**Scientist:** The starting design is a nanobody against a putative bacterial peroxiredoxin.

The target sequence is: METKVKDGVFLHISRGAEDPHRVLMALALAEKMSEDKDVLVFFDIKGVEVPLKNGKAIEFREFESAQTLLPKLIDKGVRMYVCPMCLKAANHQPSDLMEGVQLAQKEAFFNFTQGRILSLDY

The nanobody sequence is: DVQLVESGGGLVQPGGSLRLSCAASESIYLMLLMAWYRQGPGEQRELVAVILSGDGTFYADSVKGRFTISRDNAKNMVYLLMSNLRPEDTAVYYCNRGFTEPWGQGTQVTVSS

Computed backbone of the complex, before any changes:
């Protein structure tokens, strides 16, 4: 049986509750891609508010909400990182983040996959 | 991989102080953050303190006002100055660059009378 190296998808989310459609499109794509790709989601700028445990509701029409999608993605092994400087600038603490969401560090961006990386910006 | 070696733990009385050190094999100023974590017996590893590349810091609520994280970029050292130590601070302390493998052996801090 031959094991093929997975390619990776890097999903950058810089929007929050002010643009729920864009946020949820990115998270829905992360779910689809996680079926057979290595997936990393990176939150910065306004996006740091998305993975807060007591943050604003992020909902849009037929899309699953962020509150539903985020735990599901974490359970599927999707890696989730927050820009530490943006979190600090937004006056939030690491303890405000959902369980499973981590502060970003350089190695995460390159070690989440051994294949090629598709980078998508939302 | 960056190698991180923790030291400076020991046995101390309640109210005492210790300074933990973390020696890094690579330049720490190139990292987004350096952090201290701790793990008590039968507990999960918890975040204690973070220092960012811009010198901003985060502290766990349980240690605010008592612990200070700092760094010396020239020596590739990160420090945790712990003061007014309590029995609940007893744990193995780990230095890390963002809750990622591999973990070092850590340094034991024991606070008891």
């Amino acid at each position: 049986m031959e094991t093929k190296v997975k390619d990776g998808v890097f999903l950058h989310i810089s929007r929050g509750a002010e643009d729920p459609h864009r946020v949820l499109m990115a998270l829905a794509l992360a779910e689809k891609m996680s079926e057979d790709k290595d997936v990393l989601v990176f939150f910065d700028i306004k996006g740091v508010e998305v993975p807060l445990k007591n943050g604003k509701a992020i909902e849009f029409r037929e899309f699953e909400s962020a509150q539903t999608l985020l735990p599901k993605l974490i359970d599927k092994g999707v890696r989730m990182y927050v820009c530490p400087m943006c979190l600090k600038a937004a006056n939030h603490q690491p303890s405000d983040l959902m369980e499973g969401v981590q502060l970003a560090q350089k190695e995460a961006f390159f070690n989440f996959t051994q294949g090629r990386i598709l980078s998508l910006d939302y | 991989d960056v190698q991180l070696v923790e030291s400076g733990g020991g046995l101390v009385q309640p109210g005492g102080s210790l300074r933990l050190s973390c020696a890094a094999s690579e330049s720490i100023y190139l990292m987004l953050l350096m952090a201290w974590y701790r793990q008590g017996p039968g507990e999960q590893r918890e975040l204690v303190a973070v220092i960012l590349s811009g010198d901003g810091t985060f502290y766990a609520d349980s240690v605010k006002g008592r612990f200070t994280i700092s760094r010396d970029n020239a020596k590739n050292m990160v420090y945790l100055l712990m003061s007014n130590l309590r029995p609940e601070d007893t744990a193995v302390y780990y230095c890390n660059r963002g809750f990622t493998e591999p973990w070092g052996q850590g340094t034991q801090v024991t606070v008891s009378s």

How does it sit?

**Colleague:** Every structure and binding change here is a computed prediction, not a measurement. Residues are numbered sequentially along each chain, without an antibody scheme.

In the binder's CDR1 loop, Leu30 makes a backbone hydrogen bond to target Lys106, Leu32 lies along target Ala104, Gln105 and Lys106, and Leu33 touches target Pro84 and Leu103. In CDR2, Val50 meets target Leu103, while Leu52, Thr57 and Phe58 cover the target's largely helical patch from Pro84 to Pro94, joined by framework Leu47. In CDR3, Arg97 forms a salt bridge with target Glu107, and Phe99 and Thr100 rest on the target strand running from Gln102 to Gln105.

**Scientist:** What happens with Leu52→Ile, Phe58→Gly and Arg97→Gly?

**Colleague:** This mutant is predicted to bind worse than the starting design, our incumbent. Glycine removes both the ring lying against target Lys88, Gln93 and Pro94 and the charge paired with target Glu107. Either loss could matter, but no reliable pose emerges to show the new contacts.

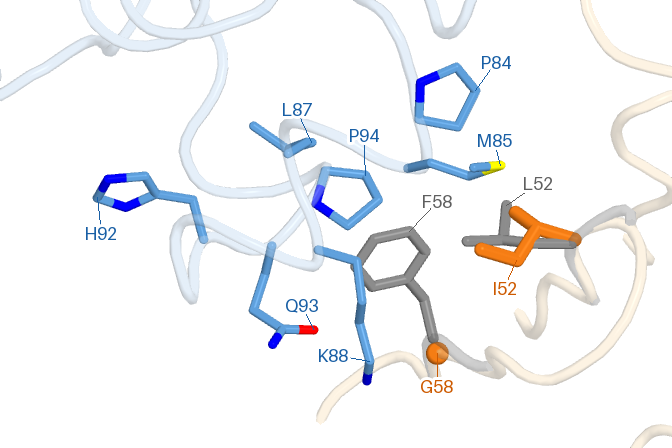
Phe58→Gly and Leu52→Ile are overlaid on the incumbent's pose near target Pro84, Lys88 and Pro94, with old side chains gray, new ones orange and target residues blue. Only one of the repeated predictions is pictured each time, with dashes for its possible hydrogen bonds; the discussion ignores those that don't recur across predictions.

**Scientist:** And Leu30→Gln?

**Colleague:** Predicted binding is essentially unchanged, so the incumbent stays. Glutamine only grazes target Lys106, without the backbone hydrogen bond, while binder Asp1 no longer sits near the like charge of target Glu107. These changes may cancel, or both may be minor.

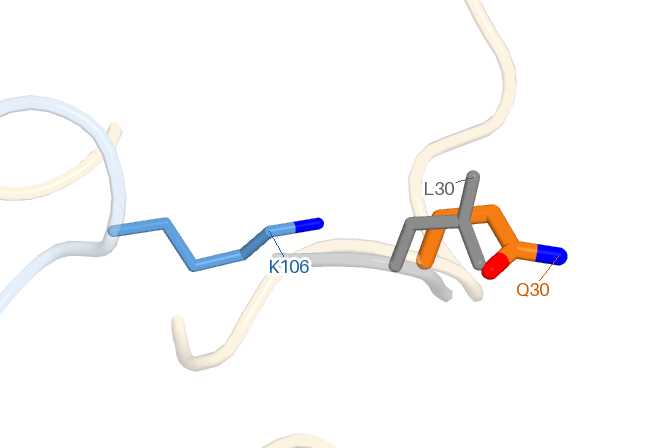
Leu30→Gln is shown beside target Lys106.

**Scientist:** What about Leu33→Trp, Leu52→Met and Thr100→Gln?

**Colleague:** The calculation disfavors them. Both leucines touched target Pro84, and the threonine met target Gln105. Bulkier or longer replacements might crowd that surface, though the mutant's placement is uncertain.

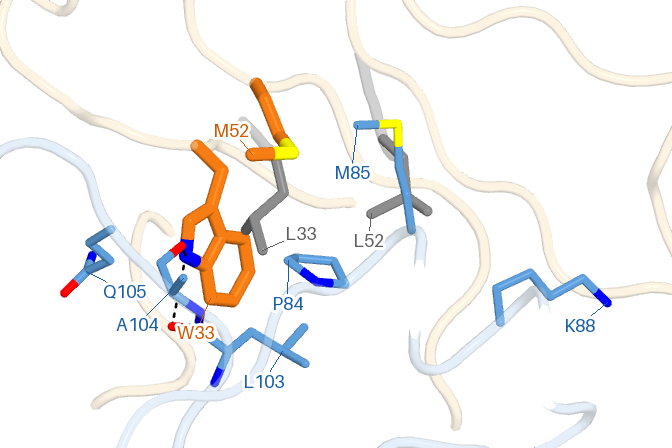
Leu33→Trp and Leu52→Met appear with target Pro84, Met85 and Leu103.

**Scientist:** How do Tyr29→Ala, Leu30→Ser and Phe58→Met fare?

**Colleague:** They are expected to hurt, and give no dependable pose. Binder Tyr29 had no steady contact and position 30 tolerated glutamine, so suspicion falls on trading the flat ring at 58 for a flexible chain.

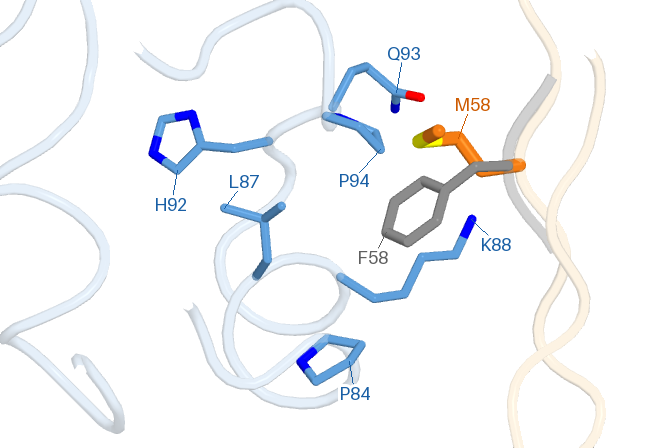
Phe58→Met is overlaid on the incumbent's pose by target Lys88, Gln93 and Pro94.

**Scientist:** And Phe58→Trp alone?

**Colleague:** Predicted binding is reduced. The new contacts are uncertain, but an aromatic ring alone seems insufficient. The space phenylalanine fills against target Lys88, Gln93 and Pro94 may not suit a larger double ring.

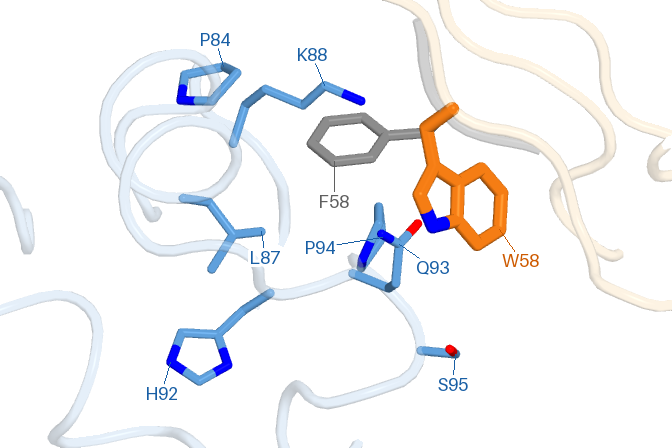
Phe58→Trp is placed on the incumbent's pose near target Lys88, Pro94 and Ser95.

**Scientist:** What if Phe58→Trp comes with Val50→Leu and Arg97→His?

**Colleague:** That is also a poorer predicted binder than the incumbent, with no settled pose. Besides carrying the tryptophan, it enlarges the side chain facing target Leu103 and offers target Glu107 a shorter, mostly neutral partner.

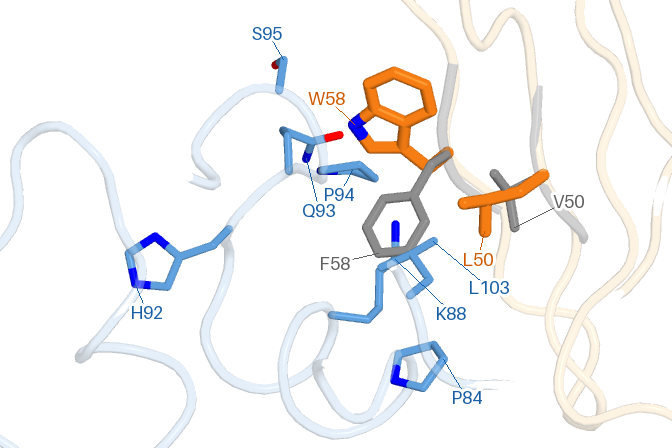
Phe58→Trp and Val50→Leu are overlaid on the incumbent's pose near target Pro94 and Leu103.

**Scientist:** How about Leu52→Met, Thr57→Trp and Arg97→Gln?

**Colleague:** The trio is predicted to bind worse. The leucine and threonine both met target Lys88, where extra bulk may fit poorly, and glutamine cannot form a salt bridge with target Glu107. Without a trustworthy pose, the cause stays open.

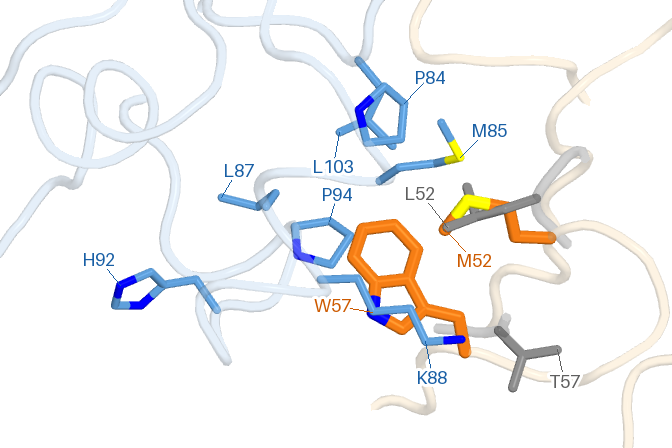
Thr57→Trp and Leu52→Met are shown with target Pro84, Met85 and Lys88.

**Scientist:** What does Phe58→Val do?

**Colleague:** It is expected to hurt. The binder cannot be placed reliably, and short, branched valine probably cannot span target Lys88, Gln93 and Pro94. With tryptophan also disfavored, this site appears to prefer phenylalanine's size and shape.

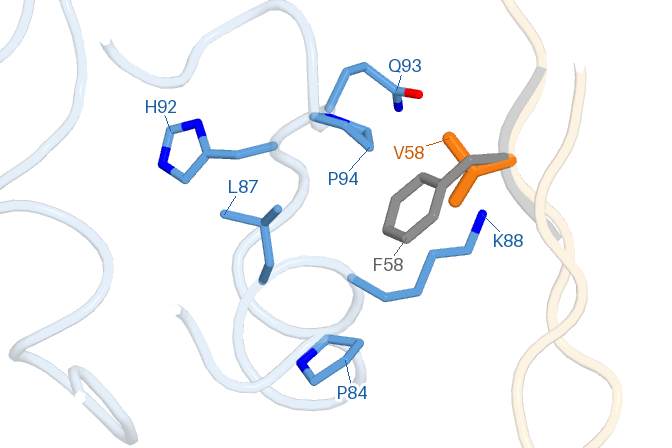
Phe58→Val is set on the incumbent's pose beside target Lys88, Gln93 and Pro94.

**Scientist:** And Leu32→Pro?

**Colleague:** Predicted binding is reduced, and the pose is unresolved. Leucine lay along target Ala104 to Lys106. Proline reaches less far, restricts the backbone and lacks an amide hydrogen, any of which could spoil the fit beside a strand.

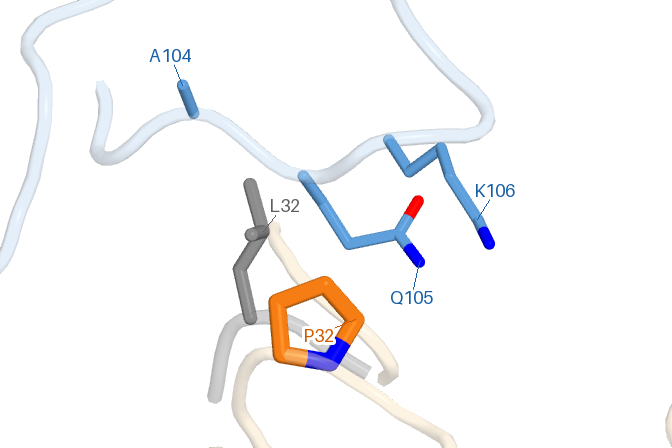
Leu32→Pro appears beside target Ala104, Gln105 and Lys106.

**Scientist:** What about Tyr29→Ser, Leu30→Asp and Met31→Leu?

**Colleague:** This mutant is predicted to bind far better and becomes the incumbent, carrying all three mutations forward. Binder Leu31 rests against target Gln105, where methionine had no steady contact, and binder Leu32, Leu33 and Arg97 all gain backbone hydrogen bonds to that glutamine. Binder Asp30 keeps the backbone bond to target Lys106, whose positive charge may suit it. Position 29 still makes no steady contact, and binder Asp1 is no longer near target Glu107. CDR1 seems to settle better against the strand, though no single mutation can take the credit.

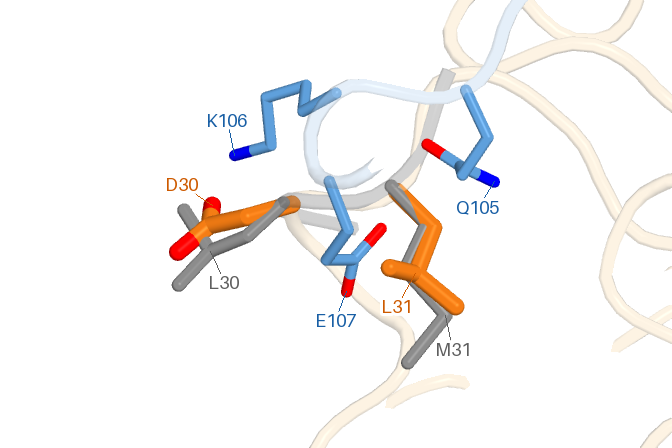
Leu30→Asp and Met31→Leu are shown with target Gln105, Lys106 and Glu107.

**Scientist:** From there, what do Asp30→Ile, Leu52→Met and Phe58→Asn do?

**Colleague:** They are expected to hurt badly, leaving no credible pose. The negative charge near target Lys106 goes, the side chain against target Pro84 and Met85 changes shape, and a small polar group replaces the ring at 58, already a sensitive position.

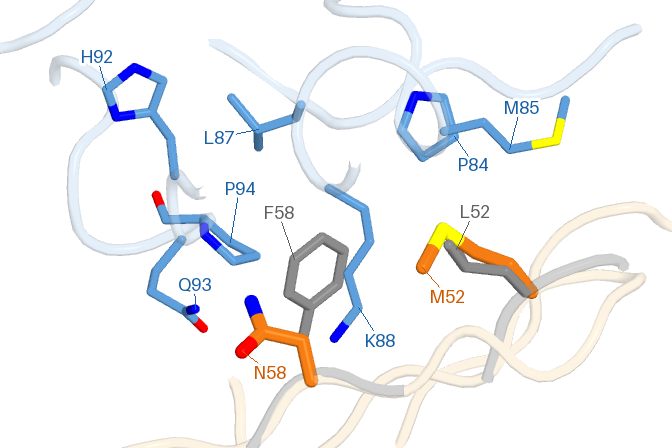
Phe58→Asn and Leu52→Met are overlaid on the incumbent's pose near target Met85, Lys88 and Pro94.

**Scientist:** And Leu31→Ile, Leu32→Val and Leu33→Arg?

**Colleague:** The calculation strongly disfavors them. All three leucines engaged target Gln105. The new arrangement is uncertain, but branching close to the backbone may disturb that fit, and arginine brings a charge toward nonpolar target Pro84 and Leu103.

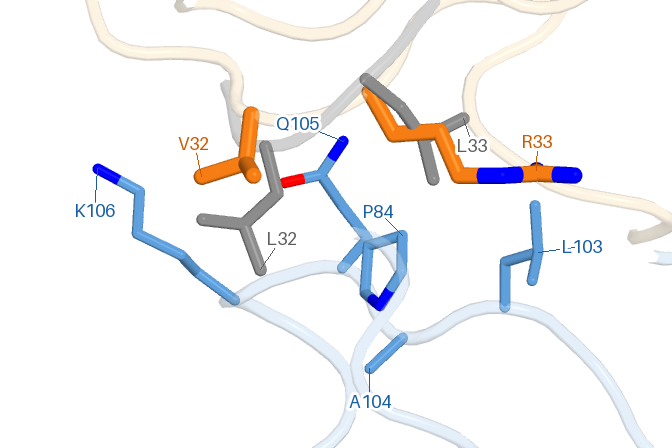
Leu33→Arg and Leu32→Val are placed on the incumbent's pose by target Pro84, Leu103 and Gln105.

**Scientist:** What of Leu33→Val, Phe58→Val and Gly98→His?

**Colleague:** The result is a far poorer predicted binder, without a clear pose. Valine at 58 was already disfavored alone. Valine at 33 also has less reach toward target Leu103, and histidine adds bulk where glycine just brushed target Gln102 and Leu103.

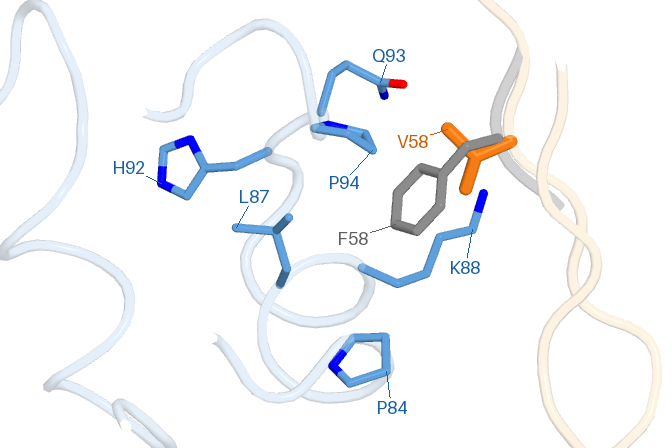
Phe58→Val is overlaid on the incumbent's pose among target Leu87, Lys88 and Pro94.

**Scientist:** How do Phe58→Trp, Tyr59→Val and Phe99→Arg fare?

**Colleague:** Predicted binding is sharply reduced. Binder Tyr59 only skimmed target Gln93, and binder Phe99 leaned on target Gln102. Tryptophan is again a suspect, but the replacements cannot be placed with confidence or their effects separated.

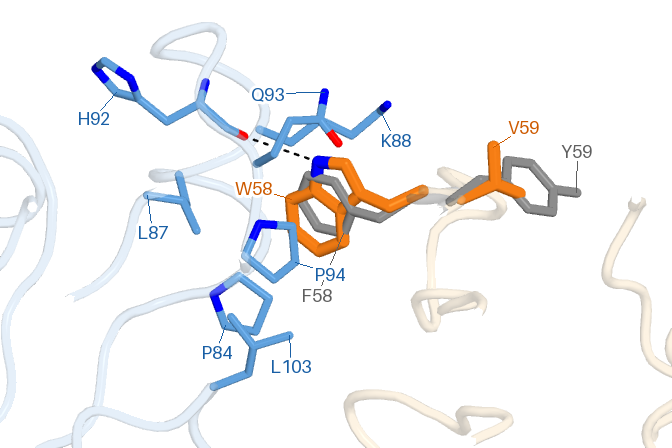
Phe58→Trp and Tyr59→Val appear with target Lys88, Gln93 and Pro94.

**Scientist:** And Leu33→Tyr?

**Colleague:** Predicted binding is greatly improved, making this the incumbent. Leucine touched target Pro84 and Leu103. Tyrosine lies against target Leu103 and Gln105, keeps the backbone bond to Gln105, and adds a hydrogen bond to the backbone of Leu103. A ring tipped with a hydroxyl probably suits a strand offering both nonpolar surface and polar backbone groups. The gain comes even though binder Phe99 loses its contact with target Gln102.

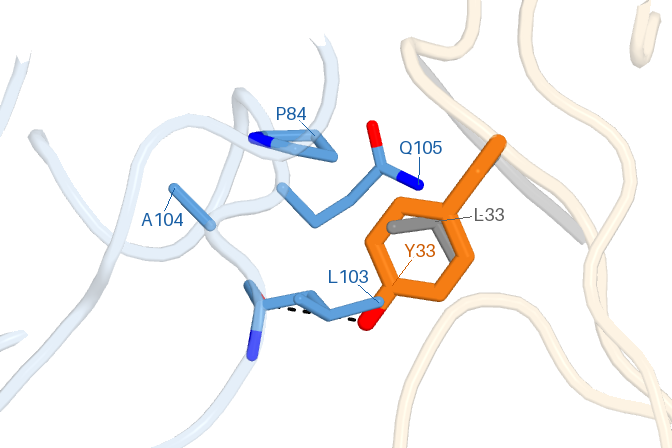
Leu33→Tyr is shown with target Pro84, Leu103, Ala104 and Gln105.

**Scientist:** What does Leu32→Phe do?

**Colleague:** Predicted binding stays about the same, so leucine is kept. Phenylalanine preserves the contacts with target Gln105 and Lys106 and also reaches target Phe109. However, binder Asp30 loses its backbone bond to target Lys106, perhaps offsetting the extra packing.

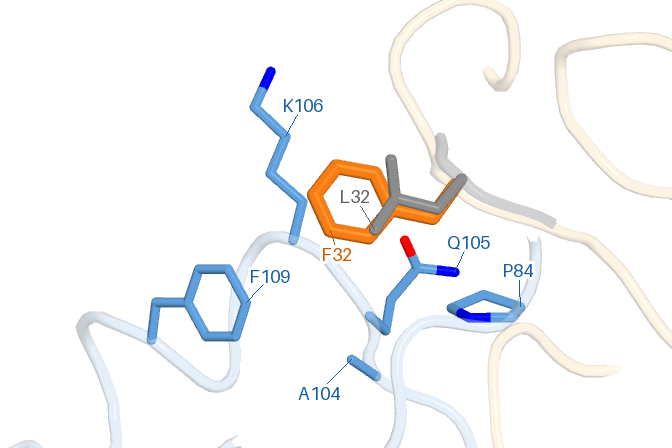
Leu32→Phe appears beside target Gln105, Lys106 and Phe109.

**Scientist:** Which design comes out best overall?

**Colleague:** The one carrying Tyr29→Ser, Leu30→Asp, Met31→Leu and Leu33→Tyr. It is predicted to bind far better than the start, with a confidently modelled interface.

Its sequence is: DVQLVESGGGLVQPGGSLRLSCAASESISDLLYMAWYRQGPGEQRELVAVILSGDGTFYADSVKGRFTISRDNAKNMVYLLMSNLRPEDTAVYYCNRGFTEPWGQGTQVTVSS

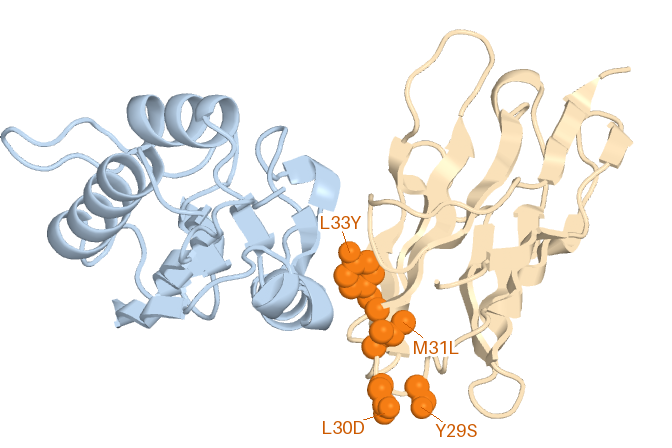
The whole final complex shows the target in pale blue and the binder in pale orange, with side chains that differ from the start as orange spheres.

**Scientist:** So what does this target want from a binder?

**Colleague:** The predictions favor a CDR1 that hydrogen-bonds along target Leu103 to Lys106. Tyrosine at binder position 33 is the clearest single gain, offering both packing and a hydrogen bond. Binder Ser29, Asp30 and Leu31 are favored as a set, and position 32 accepts hydrophobic leucine or phenylalanine, while proline is disfavored.

On the target's helical patch, they favor keeping binder Phe58 against target Leu87, Lys88, Gln93 and Pro94, and avoiding both larger tryptophan and smaller valine. It also seems prudent to keep binder Leu52 on that patch and binder Arg97 paired with target Glu107. Every mutant changing them is predicted to bind worse, although neither is ever changed alone.